Student: What is the target, and where does the binder sit?

Tutor: It is a bacterial PIN domain nuclease. The binder, a nanobody, covers a largely helical surface with both charged and hydrophobic patches. Every structure and binding outcome here is a computed prediction, not a measurement.

Student: Here are the sequences, each numbered sequentially rather than by an antibody scheme.

Target: MPVDVIIDTNIWIDFFGNESDPTLETILSEGRGYLTPIIVSELISGCRNVKDEEQIISLIRDLPVIDCPLDHWERVGYLRRLCQKKGINLTIPDAHIAQCTLDMDGLLLTRDQVFIKAARVIGLRLF

Starting nanobody: QVQLVESGGGLAQAGGSLRLSCAASGRTSLITSMAWFRQPPGKEREFVAAGGRGMRSTYYADSVKGRFTISRDNAKNTVYLQMNSLKPEDTAVYYCAASYFGPNSDEDNYGYWGQGTQVTVSS

The two are predicted to dock like this:
Amino acid sequence: MPVDVIIDTNIWIDFFGNESDPTLETILSEGRGYLTPIIVSELISGCRNVKDEEQIISLIRDLPVIDCPLDHWERVGYLRRLCQKKGINLTIPDAHIAQCTLDMDGLLLTRDQVFIKAARVIGLRLF
Amino acid sequence: QVQLVESGGGLAQAGGSLRLSCAASGRTSLITSMAWFRQPPGKEREFVAAGGRGMRSTYYADSVKGRFTISRDNAKNTVYLQMNSLKPEDTAVYYCAASYFGPNSDEDNYGYWGQGTQVTVSS
């Protein structure tokens, strides 16, 4: 069974900015890509025009978005606390993205170094 | 908020098999990963195996790789440790543990623990 992948916001932004991303294209062609609710919000807030918004709406329609009930947010808090004890400062959005990845036992595709630092500490798998 | 109960321990011959079970109850939606640790007689507790929610990420101590398998019954909140090709060195109290965090070998990441089940492997 292929492993599902959360794609971080900056990966999407670069992709819609016409940068080639063969890794992302492969993930999408295999039907493995997921959004999180915060990533949806970040993508929408970053739209500059109607064309950008149409792309984001199409993406939201086409990809699954992981559910985040209250116990997810409790675990986000615990995740942040563990990282803080190890000198790693995750924002709430970043801890949420990591927790979503953990909740689906999946992979996170990202360029953000904070996730690389946190991965071993929190048991996060990176693409 | 989470309770863990191990079962399936006992006496086995070298070369034999045992299957340990760990039933989780309470707020099991808080569990992101589960693991097995063991404490051999006179030694510190050591990591055995861990897995994520879907058991897509699994990790094993080198001493048990290829002989032990961690698995999960998705219909139940139960994790198993299948122990094959048992050796006298596998004699220990085996503990089930659960974490808010992803699977790894650091026992400090596991906030919930069972009471343990004794496994004894005779020569």

With this as our first incumbent, is the Ser105→Thr, Asn109→Tyr mutant a tighter or a looser binder?

Tutor: Far looser, by prediction, with no reliable placement on the target. In the incumbent's CDR3, Ser105 has no stable contact, while Asn109 hydrogen-bonds to the backbone of target Val121. Tyrosine may be too bulky there, but the two effects can't be separated.

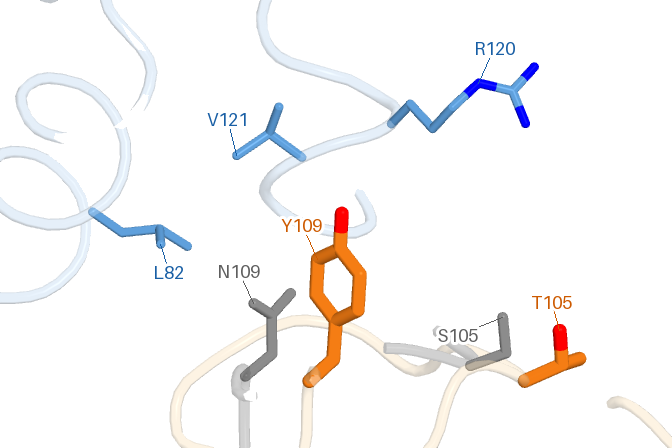
Ser105→Thr and Asn109→Tyr near target Leu82, Arg120 and Val121, with old side chains gray, new ones orange and target residues blue. Dashes in these pictures mark polar contacts in a single prediction; the text counts only contacts that most of the models share.

Student: Could Ser57→Asp cost the binder some grip?

Tutor: Yes, the predicted grip loosens greatly, leaving no trustworthy pose. Ser57 in CDR2 hydrogen-bonds to target Asp105 through both backbone and side chain, and rests against target Arg125. Aspartate probably replaces a hydrogen-bond donor with a charge that Asp105 repels.

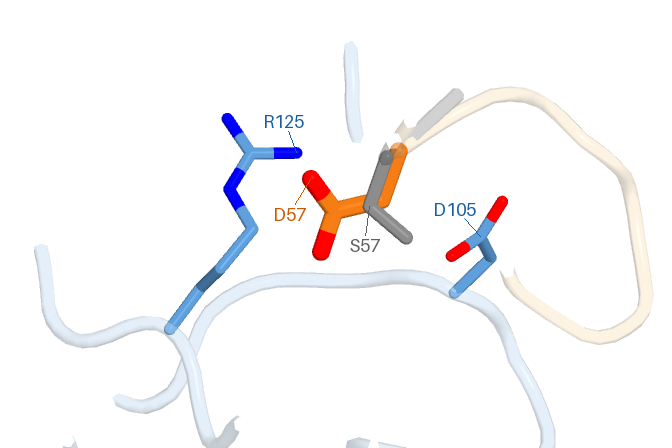
Ser57→Asp beside target Asp105 and Arg125.

Student: Does Gly54→Asn do anything to binding?

Tutor: Not really; it is predicted to be neutral, so the incumbent stays. Glycine's backbone hydrogen-bonds to target Asp105, whereas asparagine only grazes Met104 and Asp105. This CDR2 position seems to have room for a polar side chain.

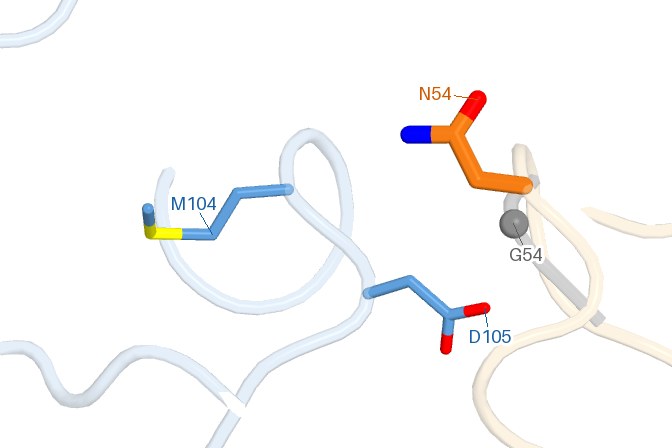
Gly54→Asn beside target Met104 and Asp105.

Student: Is Arg56→Val tighter or looser?

Tutor: Tighter in the model, making it the incumbent. Arginine's hydrogen bond to the backbone of target Pro2 goes, but valine keeps the backbone bond and packing with Asp105 and adds contact with target Val3. A compact hydrophobic group plausibly suits that neighbour better than a long, flexible, charged one.

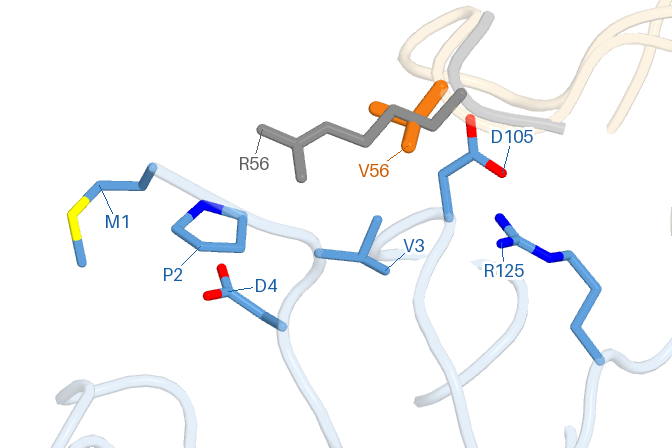
Arg56→Val among target Pro2, Val3, Asp105 and Arg125.

Student: Could Gly54→Val cost some grip?

Tutor: Yes, the computed grip loosens. Valine leans on target Asp105 without glycine's backbone hydrogen bond. Some contacts form elsewhere, but binder Ser29 loses its bond to target Asp71, and binder Phe101 leaves target Tyr78. Since asparagine is tolerated, the trouble may be valine's branching close to the backbone.

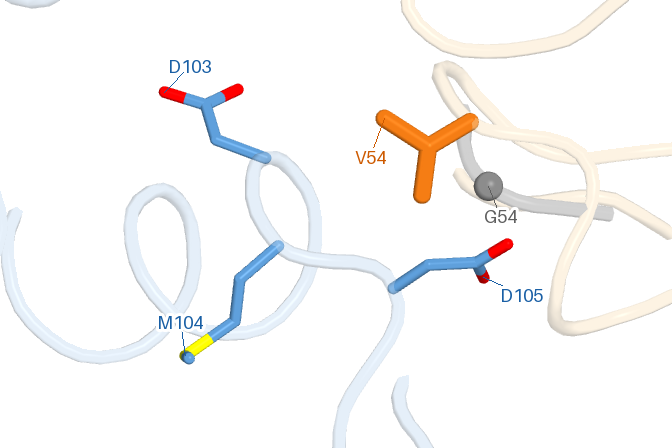
Gly54→Val beside target Asp103, Met104 and Asp105.

Student: Does Arg53→Leu affect binding at all?

Tutor: Yes, it is predicted to weaken it severely, and no dependable pose emerges. Arg53 in CDR2 lies close to target Arg75, a like charge, but also against target Asp103. Its polar contact with that acidic spot may outweigh the repulsion, and leucine cannot supply it.

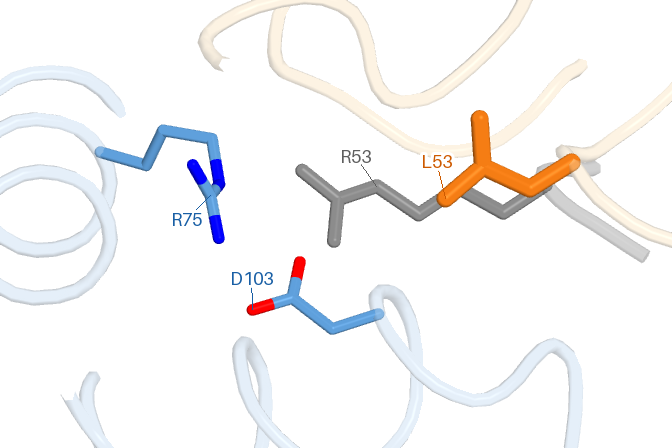
Arg53→Leu near target Arg75 and Asp103.

Student: Tighter or looser with Tyr59→Phe and Phe101→Arg?

Tutor: Much looser, the model suggests, and it cannot settle on a pose. Tyr59 in CDR2 only brushes target Arg125, whereas Phe101 in CDR3 nestles against target Tyr78, Leu79 and Leu82. Putting a charge into that hydrophobic patch is the likelier cause, though neither substitution is tested alone.

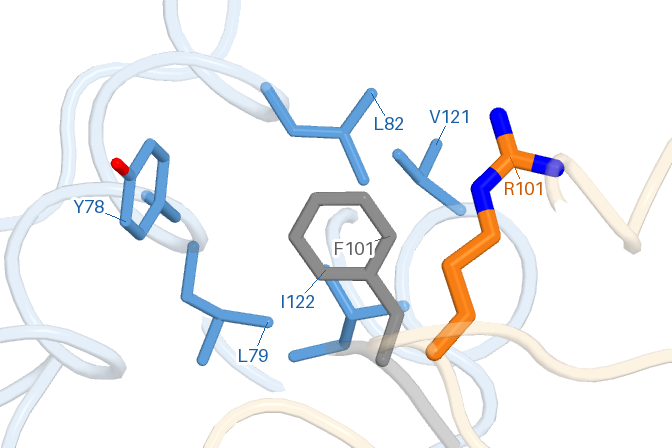
Phe101→Arg among target Tyr78, Leu79, Leu82, Val121 and Ile122.

Student: Could Asn104→Thr loosen the grip?

Tutor: No, the predicted grip tightens, and this becomes the incumbent. In CDR3, asparagine skims target Arg120, Val121 and Gly123, and threonine skims just Arg120 and Gly123. Farther off, binder Thr32 gains a hydrogen bond to target Arg75, and binder Leu30 loses touch with Glu74. The local contacts don't explain the gain.

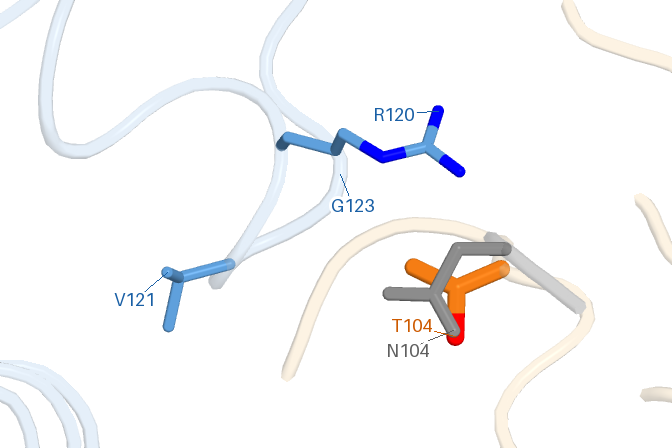
Asn104→Thr near target Arg120, Val121 and Gly123.

Student: Do Leu30→Phe and Tyr100→Leu do anything to binding?

Tutor: Yes, they weaken it in the prediction. In CDR1, Phe30 extends leucine's contact with target Asp71 and Arg75 to Glu74 and Tyr78. In CDR3, Leu100 keeps tyrosine's contacts with Arg75, Tyr78 and Gln99. However, binder Thr32 trades its hydrogen bonds with Arg75 and Gln99 for bonding to Asp103. Touching more residues need not mean fitting better.

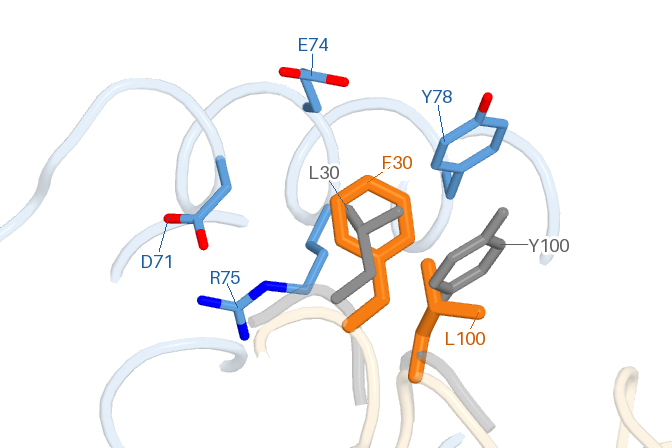
Leu30→Phe and Tyr100→Leu near target Asp71, Glu74, Arg75 and Tyr78.

Student: Is the Thr32→Val, Gly54→Asn mutant tighter or looser?

Tutor: Predicted tighter, so both substitutions carry forward. Val32 in CDR1 gives up threonine's hydrogen bonds to target Arg75 and Gln99, and sits against Arg75 and Leu102. Asn54 retains the backbone bond to Asp105 and adds bonding to the Met104 backbone, while binder Arg53 now bonds to the backbone of target Asp103. Asn54 was neutral earlier, which hints that valine's hydrophobic fit matters more.

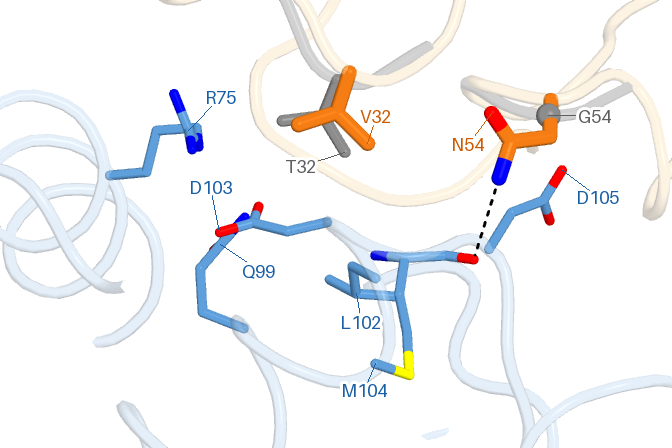
Thr32→Val and Gly54→Asn near target Arg75, Gln99, Leu102, Met104 and Asp105.

Student: Could Phe101→Tyr with Asn109→His cost some grip?

Tutor: Yes, the modelled grip loosens sharply. Tyr101 keeps phenylalanine's packing and hydrogen-bonds to the backbone of target Tyr78, while His109 loses asparagine's bond to Val121. Binder Arg27 also loses its salt bridge to target Asp71. A hydroxyl in the hydrophobic patch or a ring at 109 could be responsible.

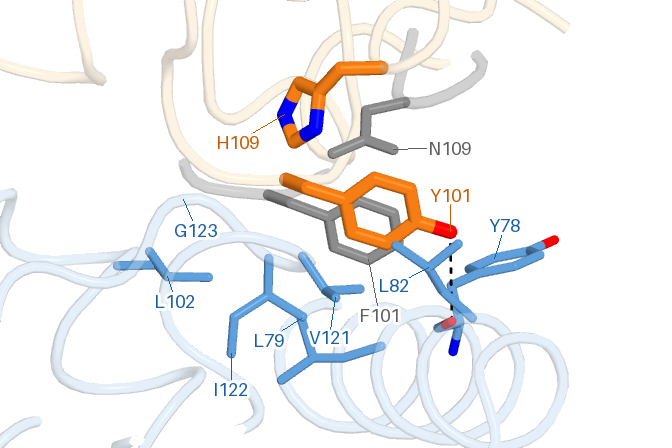
Phe101→Tyr and Asn109→His near target Tyr78, Leu79, Leu82, Val121 and Ile122.

Student: Do Arg27→Tyr and Ser29→Asp change binding?

Tutor: Yes, they are expected to weaken it greatly. In CDR1, Arg27 forms salt bridges with target Asp71 and Glu74, and Ser29 hydrogen-bonds to Asp71 and Arg75. Neither replacement holds a lasting contact. Removing a positive charge and adding a negative one probably suits this acidic patch badly.

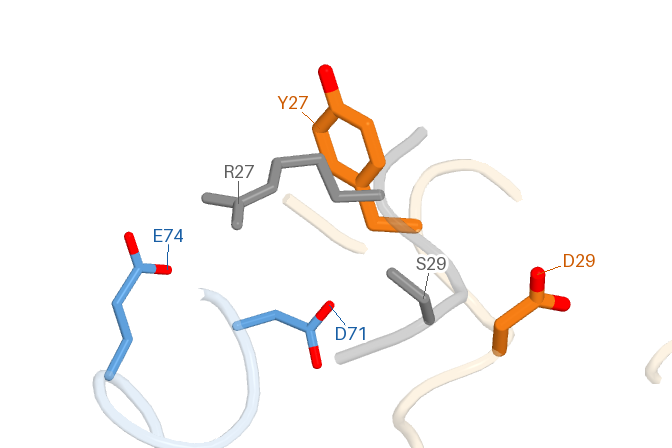
Arg27→Tyr and Ser29→Asp near target Asp71 and Glu74.

Student: Is Asn54→Gly with Thr104→Asn tighter or looser?

Tutor: Neither; predicted affinity roughly matches the incumbent's, and the incumbent stays. Gly54 drops the bond to target Met104 but keeps the backbone bond to Asp105. Asn104 turns a glancing contact into a hydrogen bond with the backbone of target Arg120. These changes may offset each other, or both may matter little once Val32 is present.

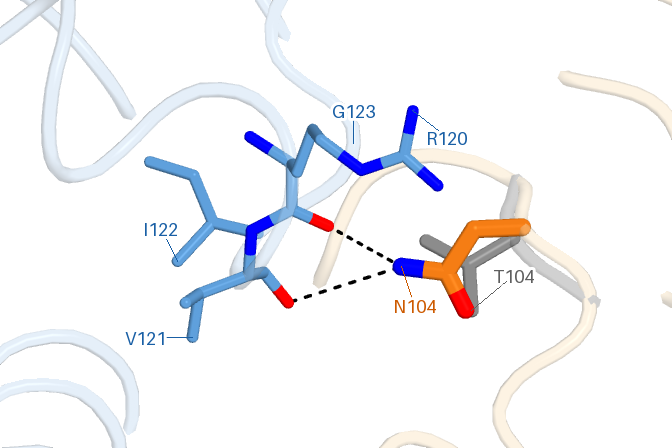
Thr104→Asn near target Arg120, Val121, Ile122 and Gly123.

Student: Could Gly102→Ala and Thr104→Leu cost some grip?

Tutor: Yes, the predicted grip loosens. Gly102 in CDR3 hydrogen-bonds backbone to backbone with target Ile122; alanine loses this and touches Gly123 instead. Leu104 presses on Ile122, which threonine only grazes, and binder Val32 and Asn109 lose contacts with target Leu102 and Val121 respectively. The added bulk may disturb the loop's close approach, though either substitution could do that.

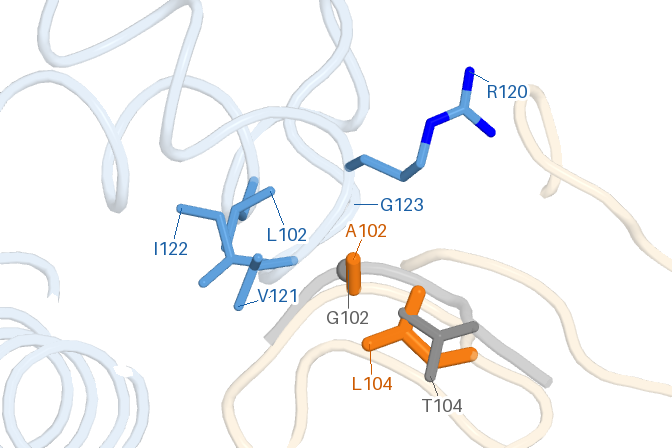
Gly102→Ala and Thr104→Leu near target Arg120, Val121, Ile122 and Gly123.

Student: Do Asn109→Thr and Gly111→Ala do anything to binding?

Tutor: Yes, they strengthen it in the model, giving a new incumbent. Thr109 merely brushes target Val121, losing asparagine's hydrogen bond, and position 111 has no persistent contact before or after. The contacts don't account for the gain. A steadier CDR3 is one possibility, and that hydrogen bond appears dispensable.

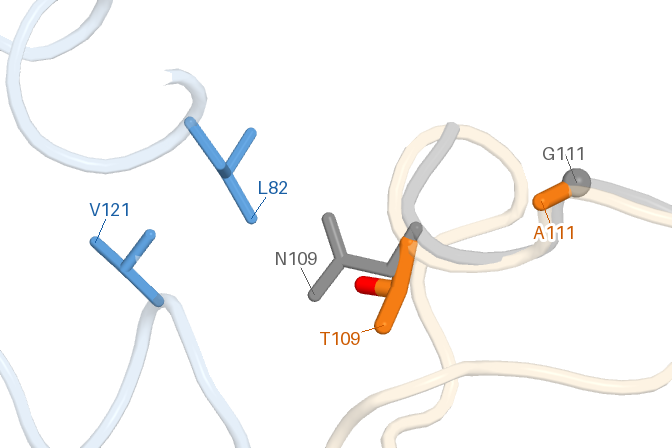
Asn109→Thr and Gly111→Ala, with target Leu82 and Val121.

Student: Is Ser57→Thr with Thr104→Ile tighter or looser?

Tutor: Neither; computed affinity is about level, so the incumbent remains. Thr57 preserves serine's hydrogen bonds to target Asp105 and also bonds to Arg125. Ile104, like threonine, makes only light contact around target Arg120. Keeping the hydroxyl probably explains why position 57 accepts threonine but not aspartate.

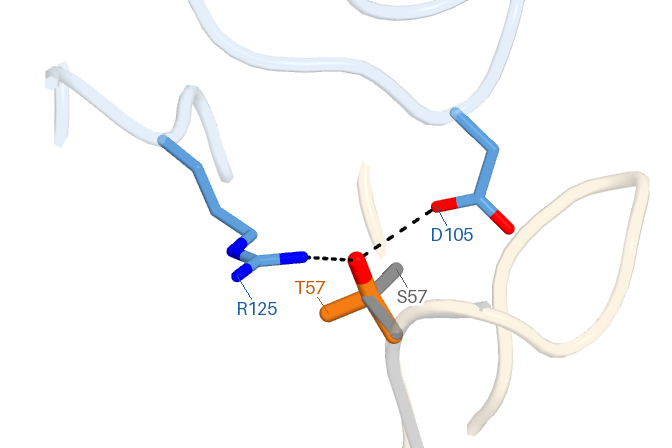
Ser57→Thr beside target Asp105 and Arg125.

Student: Which design is best overall?

Tutor: The one carrying Thr32→Val, Gly54→Asn, Arg56→Val, Asn104→Thr, Asn109→Thr and Gly111→Ala. It is predicted to bind far better than the start, with a confidently modelled interface.

Final nanobody: QVQLVESGGGLAQAGGSLRLSCAASGRTSLIVSMAWFRQPPGKEREFVAAGGRNMVSTYYADSVKGRFTISRDNAKNTVYLQMNSLKPEDTAVYYCAASYFGPTSDEDTYAYWGQGTQVTVSS

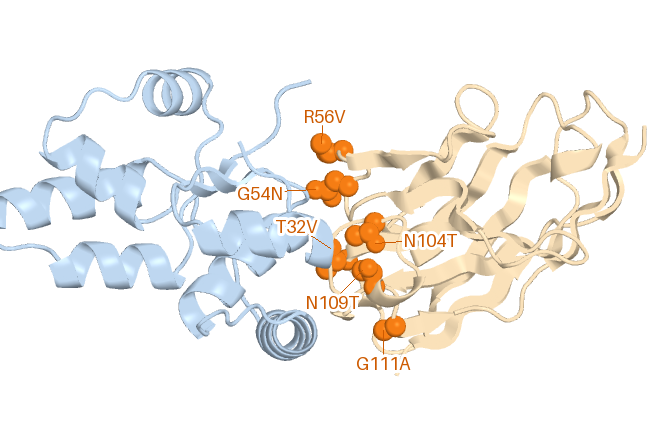
The final complex, with the target pale blue, the binder pale orange and the side chains that differ from the start as orange spheres.

Student: So what does this target want from a binder?

Tutor: The predictions favor three anchors. In CDR1, positive Arg27 and small, polar Ser29 meet target Asp71 and Glu74, with hydrophobic Val32 against Leu102. In CDR2, the backbone of residues 54 to 57 bonds to target Asp105, supported by arginine at 53, glycine or asparagine at 54, valine at 56 and a hydroxyl at 57. In CDR3, Tyr100 and Phe101 cover the patch around target Tyr78, Leu79 and Leu82, while Gly102 pairs with the Ile122 backbone.

They disfavor aspartate at 57, leucine at 53 and valine at 54. With less certainty, because the substitutions come in pairs, they also disfavor making CDR1 more acidic, polar or charged groups at 101, a side chain at 102 and rings at 109.